User: A tryptophan, with several tyrosines for company, marks this site on a peptidylprolyl isomerase from Heterostelium pallidum.

Target: MGVDKVVIKAGNGIKPPKGVTVTVHYIGKLKDGTIFDNSIKKGVPYTFKLGFGKVIKGWDQGVAEMSVGEKAELTITPDLGYGARGIPGVIPGNSVLIFEVELITFK

Starting minibinder: SLAKELKKKFKEFVKLFVLDLMDQGIMLSQEFVKFMNDQVDKFEKLVGKFKSEEDLEKFKKEFKKKQYKKLKELQ

Predicted structure:
């Protein structure tokens, strides 16, 4: 109940199983529009093992519902993000996190 | 006070450190952020005993080392 997904571009219907390595591009922002991370600006997509807490819980849950080629907006409640503490100076406490995520591939 | 000024400098240091990790393409798990925030809490408890900015610089150096060690453990 802590991750809402809105599809921006449909994928092929093939979803990554838990434990596979996924590759994504993303833009992360706060509700006020402040961008705090952007893989596209860095020119390198991000790769992680799905479902094992390598990322915030909202990503493990949200990306598991995406299919290859899908672009979606994930809206993540604080408990599935960085909680009441946040990351001081970067992400305020109790922040809702909004990510535009594109699932490029998995293996 | 010295402690107040050192707290302000350390907070800015932590902010810049995190932004640098993100710039390197490091995604921050919930477990890592909890570890880092626990180390920030340790600073808050110790800063009243600091005698100068030299003590802050020593703490910053050890702080970075601990974070990179933790990141390696979480891979």
């Amino acid at each position: 109940m802590g991750v809402d997904k809105v599809v921006i571009k449909a994928g092929n219907g093939i979803k990554p199983p838990k434990g596979v390595t996924v590759t994504v591009h993303y833009i992360g922002k706060l509700k006020d529009g402040t961008i705090f991370d952007n893989s596209i600006k860095k020119g390198v997509p991000y790769t992680f093992k799905l479902g094992f807490g390598k990322v915030i819980k909202g990503w493990d849950q949200g990306v598991a519902e995406m299919s290859v080629g899908e672009k979606a907006e994930l809206t993540i409640t604080p408990d599935l993000g960085y909680g009441a503490r946040g990351i001081p100076g970067v992400i305020p406490g109790n922040s809702v996190l909004i990510f535009e995520v594109e699932l490029i591939t998995f293996k | 006070s010295l402690a107040k000024e050192l707290k302000k400098k350390f907070k800015e240091f932590v902010k810049l450190f995190v932004l640098d990790l993100m710039d390197q393409g490091i995604m921050l798990s919930q477990e890592f952020v909890k570890f880092m925030n626990d180390q920030v809490d340790k600073f808050e408890k110790l800063v009243g005993k600091f005698k100068s900015e030299e003590d802050l610089e020593k703490f910053k150096k050890e702080f970075k080392k601990k974070q990179y060690k933790k990141l390696k453990e979480l891979q």

How are substitutions in the binder judged?

Model: Each mutant is compared with the working design, the best so far. All structures and effects are inferred from computational predictions, not measured.

User: Binder loop residue Met27 touches target Tyr26, Tyr46, Val55 and Trp59; Leu28 meets target Tyr82; and Gln30, in helix 2, hydrogen-bonds to target backbone. What do Met27Glu, Leu28Glu and Gln30Val do?

Model: They bring a large predicted loss. The mutant cannot be placed reliably, perhaps because two carboxylates would face a largely nonpolar pocket.

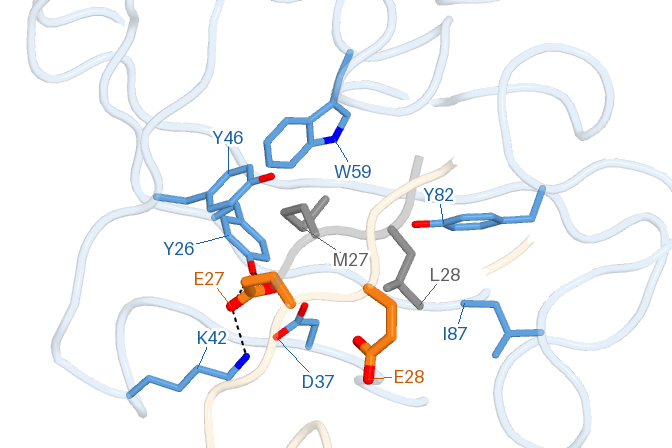
Met27Glu and Leu28Glu (old side chains gray, new orange) with target Tyr46, Trp59 and Tyr82 (blue). Dashes in these pictures mark polar contacts in a single prediction; some don't hold up in repeat predictions, and the text doesn't count them.

User: What about Leu28Ile, Ser29Asn and Val33Ala? The leucine contacts target Tyr82, the serine Lys54 and Val55, and the valine Tyr82 and Ile87.

Model: This mutant ranks better and becomes the working design. Ile28 keeps the backbone hydrogen bond to target Tyr82 and touches Ile87, Asn29 bonds to target Gly53's backbone, and Ala33 still meets Tyr82. Binder Val14, Met36 and Asn37 gain contact with target Pro88, so the helices may settle closer.

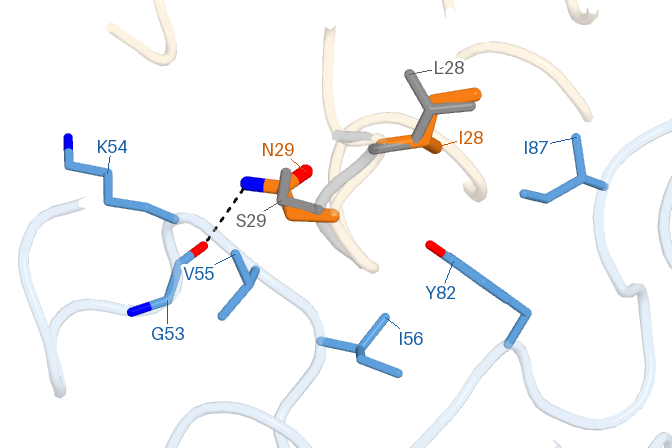
Ser29Asn and Leu28Ile with target Gly53, Tyr82 and Ile87.

User: And Met27Phe, Gln30Lys and Lys34Asp? The methionine occupies the pocket, the glutamine bonds to the backbone of target Lys57, Asp79 and Gly81, and the lysine has no stable partner.

Model: The combination is predicted to be beneficial and is carried forward. Phe27 lies against target Tyr46, Val55, Ile56 and Trp59. Lys30 trades the hydrogen bonds for contact with target Tyr82, while Asp34 grazes target Arg85, which gains a salt bridge to binder Asp38. An aromatic ring plausibly suits this aromatic pocket, though no substitution is isolated.

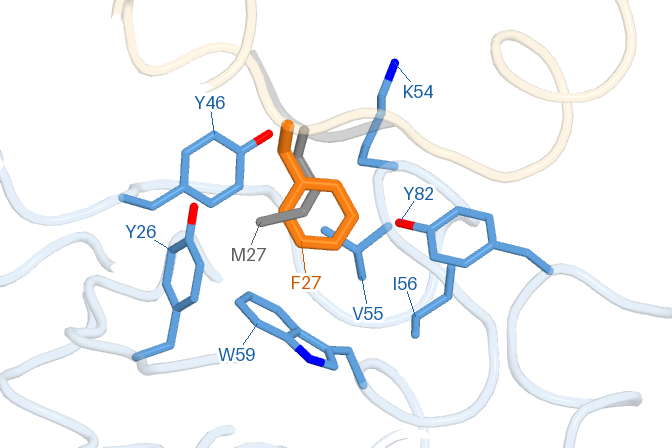
Met27Phe with target Tyr46, Val55, Ile56 and Trp59.

User: In binder helix 1, Leu19 touches target Val90, and Met22 touches target Phe36, Asp37 and Val90. Binder Lys72 has no steady contact. How do Leu19Lys, Met22Ile and Lys72Arg fare?

Model: They are predicted to be neutral and are not kept. Lys19 only brushes Val90, Ile22 retains Asp37 and a backbone bond to target Lys42, and Arg72 stays free. The lost contacts seem dispensable.

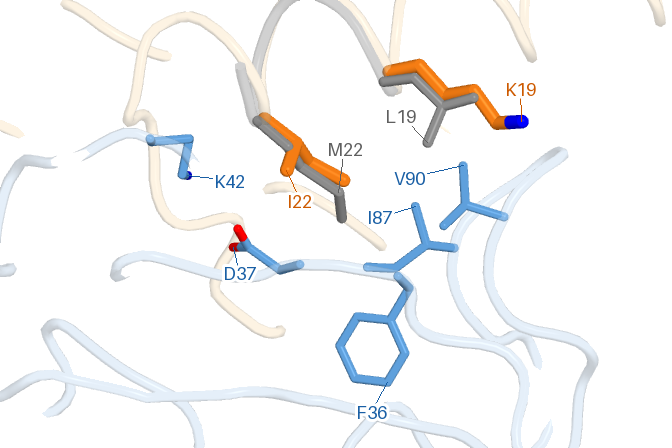
Met22Ile and Leu19Lys with target Phe36, Asp37 and Val90.

User: What of Asn29Ser, Asp34Glu and Asn37Tyr? Asn29 meets target Val55, Asp34 skims target Arg85, and Asn37 touches target Arg85 and Pro88 while bonding to Gly86's backbone.

Model: The mutant ranks worse. Ser29 leaves Val55, Glu34 is unengaged, and Tyr37 bonds to Arg85's backbone instead. Binder Asp38 loses its salt bridge, possibly because the ring disturbs the arginine.

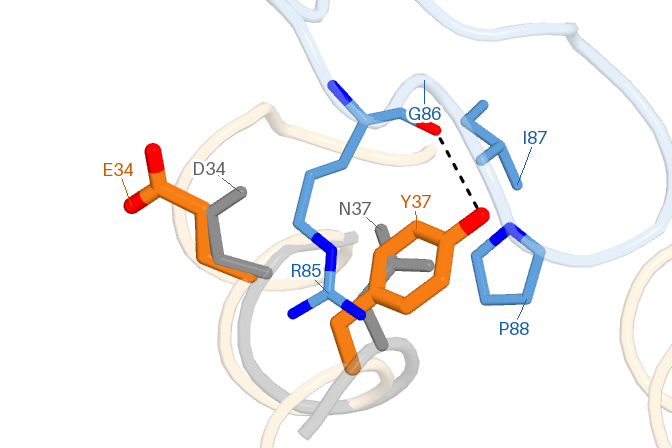
Asn37Tyr and Asp34Glu with target Arg85, Gly86 and Pro88.

User: Consider Val14Phe, Leu19Ala and Gly25Leu. The valine touches target Pro88, the leucine Val90, and the loop glycine just reaches Lys42 and Tyr46.

Model: The predicted loss is large. Phe14 spreads across target Pro88 to Val90, Ala19 loses contact, and Leu25 makes a backbone bond to Lys42. The binder shifts, suggesting that the added bulk fits poorly.

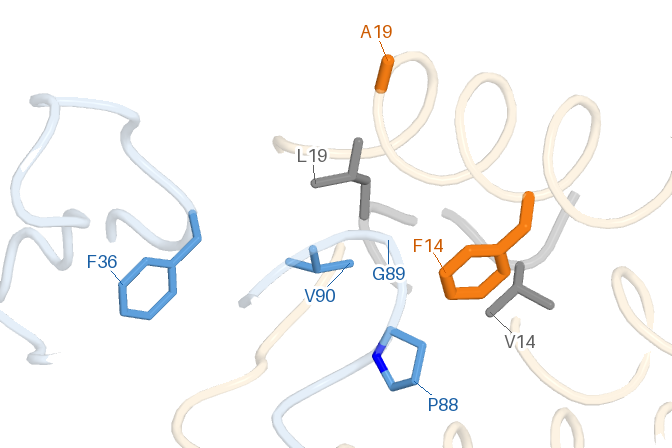
Val14Phe and Leu19Ala with target Pro88, Gly89 and Val90.

User: Ile28Leu, Asn29Ser and Lys30Gln restore starting residues where the present ones touch target Ile87, Val55 and Tyr82, respectively. What happens?

Model: That ranks far worse. Leu28 keeps the same partners, but Ser29 and Gln30 make only glancing contacts, which may loosen this stretch.

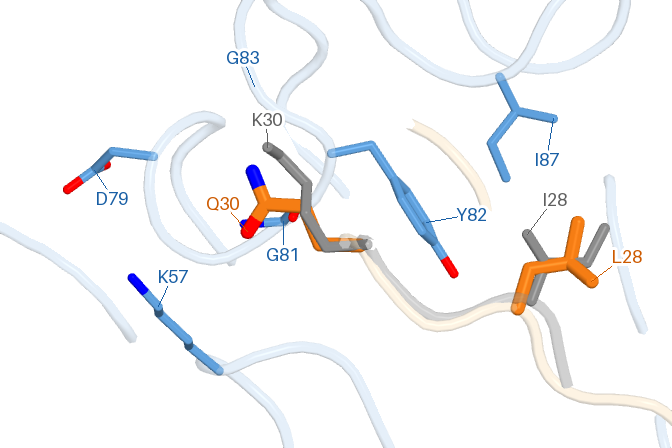
Lys30Gln and Ile28Leu with target Gly81, Tyr82 and Ile87.

User: How about Leu19Phe, Asp23Ser and Ile28Glu? The leucine meets target Val90, the aspartate grazes Lys42, and the isoleucine holds Tyr82 and Ile87.

Model: They are predicted to be strongly deleterious. Positions 19 and 23 keep their partners, but Glu28 moves to target Tyr46, Val55 and Ile56, and binder Phe27 loses Ile56. Charge among nonpolar groups is a likely cost.

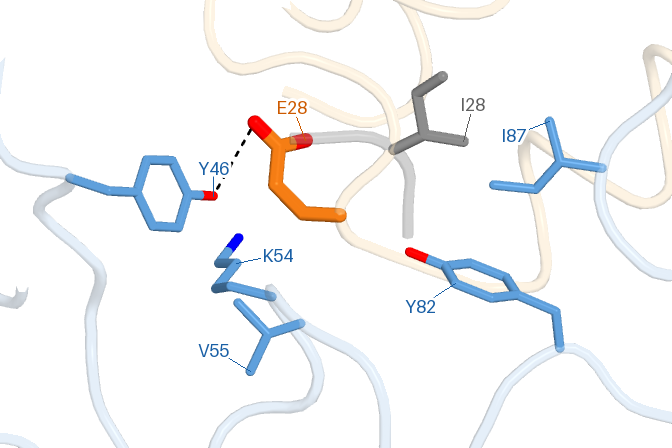
Ile28Glu with target Tyr46, Val55, Tyr82 and Ile87.

User: And Gly25Leu, Lys30Pro and Asn37Phe? The glycine lies near target Lys42, the lysine on Tyr82, and the asparagine bonds to Gly86.

Model: A large loss is predicted. Leu25 reaches target Val44, Pro30 meets target Ile56, and Phe37 rests on the Arg85 loop without the hydrogen bond. That missing bond, or reduced backbone freedom, could be responsible.

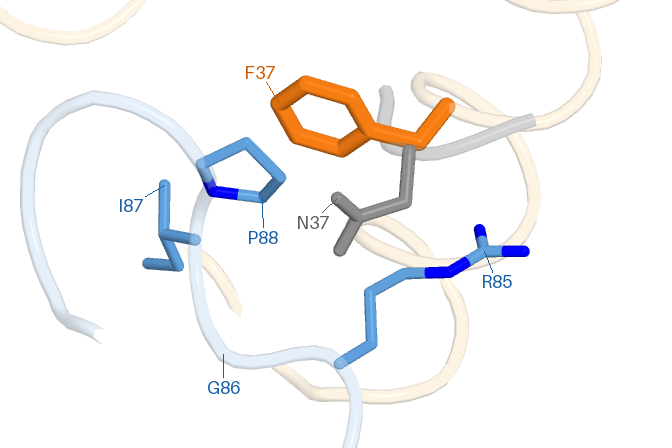
Asn37Phe with target Arg85, Gly86, Ile87 and Pro88.

User: Binder Phe27 fills the pocket, Asn29 touches target Val55, and Ala33 target Tyr82. What follows from Phe27Glu, Asn29Ser and Ala33Ser?

Model: The mutant ranks much worse. Glu27 hydrogen-bonds to target Tyr26 and Ser33 to target Gly86, but position 27 loses Trp59 and sits near target Asp37. Repulsion and lost packing probably outweigh the new bonds.

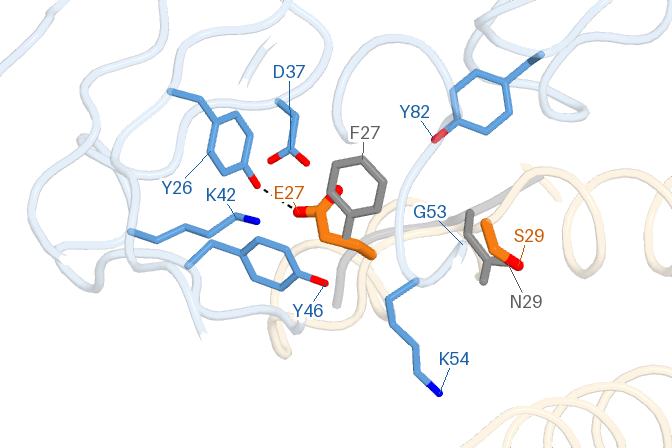
Phe27Glu and Asn29Ser with target Tyr26, Asp37 and Lys54.

User: What about Asp34His, Asp38Val and Leu74Val? Asp34 brushes target Arg85, Asp38 forms a salt bridge with it, and Leu74 skims target Lys54.

Model: This is predicted to be deleterious. Val74 still skims Lys54, but neither His34 nor Val38 engages the target, suggesting that negative charge near Arg85 helps.

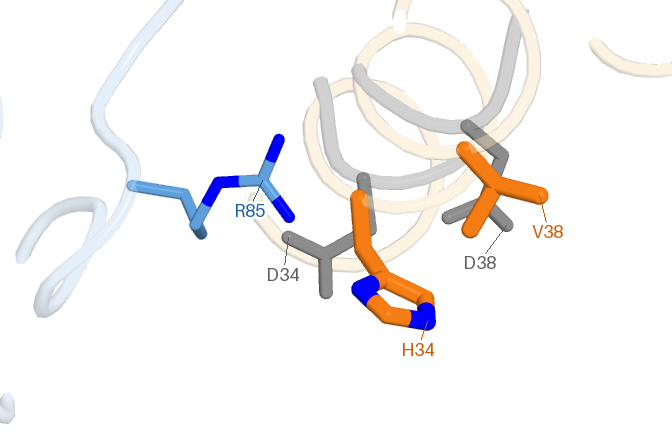
Asp38Val and Asp34His with target Arg85.

User: And Leu19Ala, Gly25Asp and Asn29Phe, where the old residues lie by target Val90, Lys42 and Val55, respectively?

Model: They rank far worse. Ala19 loses contact, yet Asp25 pairs with Lys42 and Phe29 covers target Lys54 and Val55. The contacts do not explain so large a drop; the loop may need glycine's flexibility.

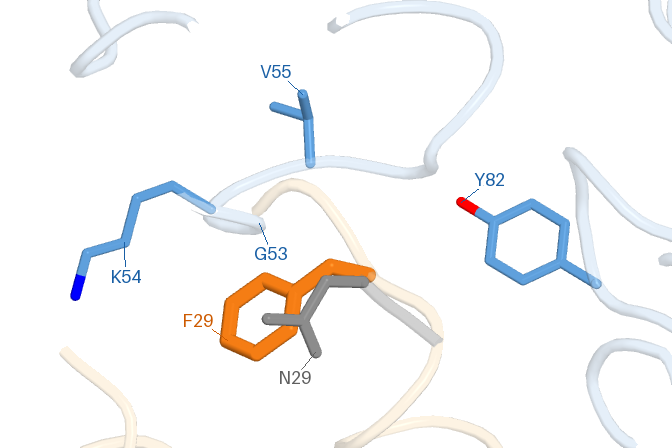
Asn29Phe with target Lys54 and Val55.

User: Take Phe27Gln, Lys30Tyr and Val40Trp. The phenylalanine reaches target Trp59, the lysine Tyr82, and the valine Pro88.

Model: The result is a large predicted loss. Tyr30 and Trp40 keep those partners, while Gln27 bonds to target Tyr26 and Asp37 but leaves Val55, Ile56 and Trp59. Binder Asp38's salt bridge also goes. Polar bonds appear a poor exchange for filling the pocket.

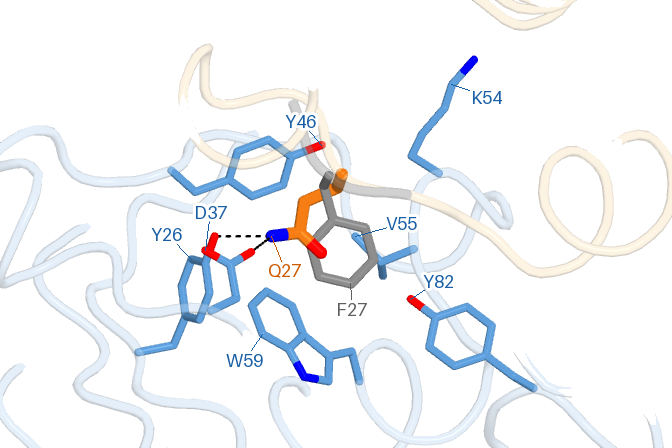
Phe27Gln with target Tyr26, Asp37 and Trp59.

User: What do Val18Leu, Asp38Glu and Val40Tyr do? Val18 touches target Ile87 and Val90, Asp38 pairs with target Arg85, and Val40 meets target Pro88.

Model: They are predicted to be highly deleterious. Leu18 loses Ile87 and Glu38 the salt bridge, while Tyr40 stays on Pro88. Larger side chains may spoil the fit around this target loop.

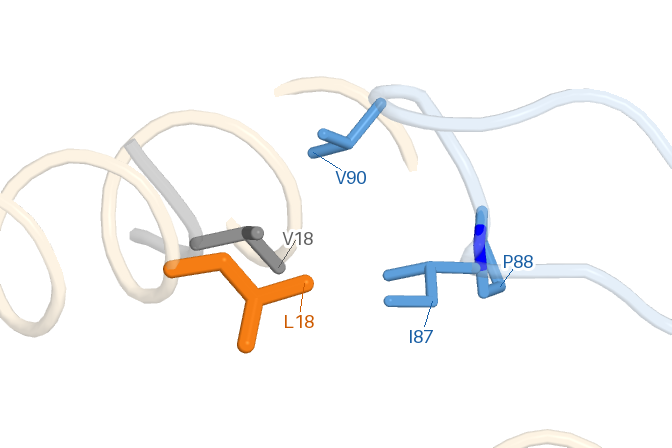
Val18Leu with target Ile87, Pro88 and Val90.

User: Binder Val14, Met36 and Asn37 all touch target Pro88. What about Val14Tyr, Met36Phe and Asn37Trp?

Model: This mutant ranks far worse. All three rings reach Pro88, and Trp37 bonds to target backbone, but binder Ala33, Asp38 and Val40 lose their contacts. The bulk may prop helix 2 away.

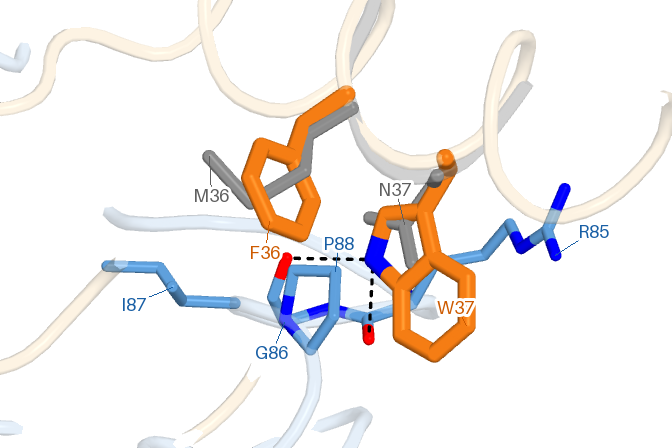
Asn37Trp and Met36Phe with target Arg85, Gly86 and Pro88.

User: And Val18Ala, Phe27Met and Ala33Val? The valine contacts target Ile87 and Val90, the phenylalanine the pocket, and the alanine Tyr82.

Model: A large loss is predicted. Ala18 hardly reaches its partners, Met27 gains target Tyr26 but loses Val55 and Ile56, and Val33 adds Ile87. Binder Asp38's salt bridge disappears. Looser packing at both pocket and loop is a plausible cause.

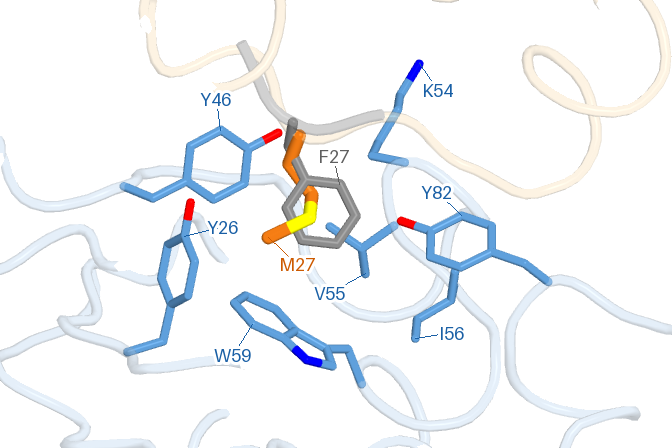
Phe27Met with target Tyr26, Val55, Ile56 and Trp59.

User: Which design is best overall?

Model: The one carrying Met27Phe, Leu28Ile, Ser29Asn, Gln30Lys, Val33Ala and Lys34Asp. It ranks far better than the start, with a confidently predicted interface.

Its sequence: SLAKELKKKFKEFVKLFVLDLMDQGIFINKEFADFMNDQVDKFEKLVGKFKSEEDLEKFKKEFKKKQYKKLKELQ

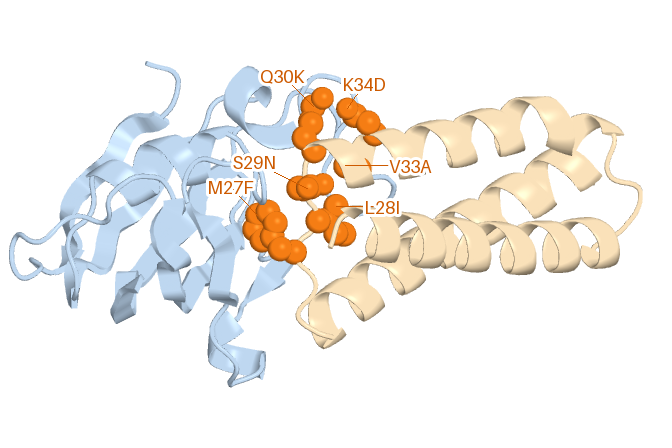
The final complex, with target pale blue, binder pale orange and substituted side chains as orange spheres.

User: What does this target want from a binder?

Model: Substitutions come in groups here, so individual roles are inferred. The predictions favor a binder loop with aromatic Phe27 in the target's Trp59 pocket, nonpolar Ile28 against target Ile87 with its backbone bonded to Tyr82, and Asn29 on target Val55. In helix 2, they favor Lys30 and a small Ala33 beside target Tyr82, Asn37 bonding to target Gly86, and Asp38 and Asp41 pairing with target Arg85. Modest nonpolar side chains at binder positions 14, 18, 36 and 40 cradle target Ile87 to Val90.

They disfavor polar residues at 27, negative charge at 28, replacing Gly25, and large rings around target Pro88, even where these add contacts.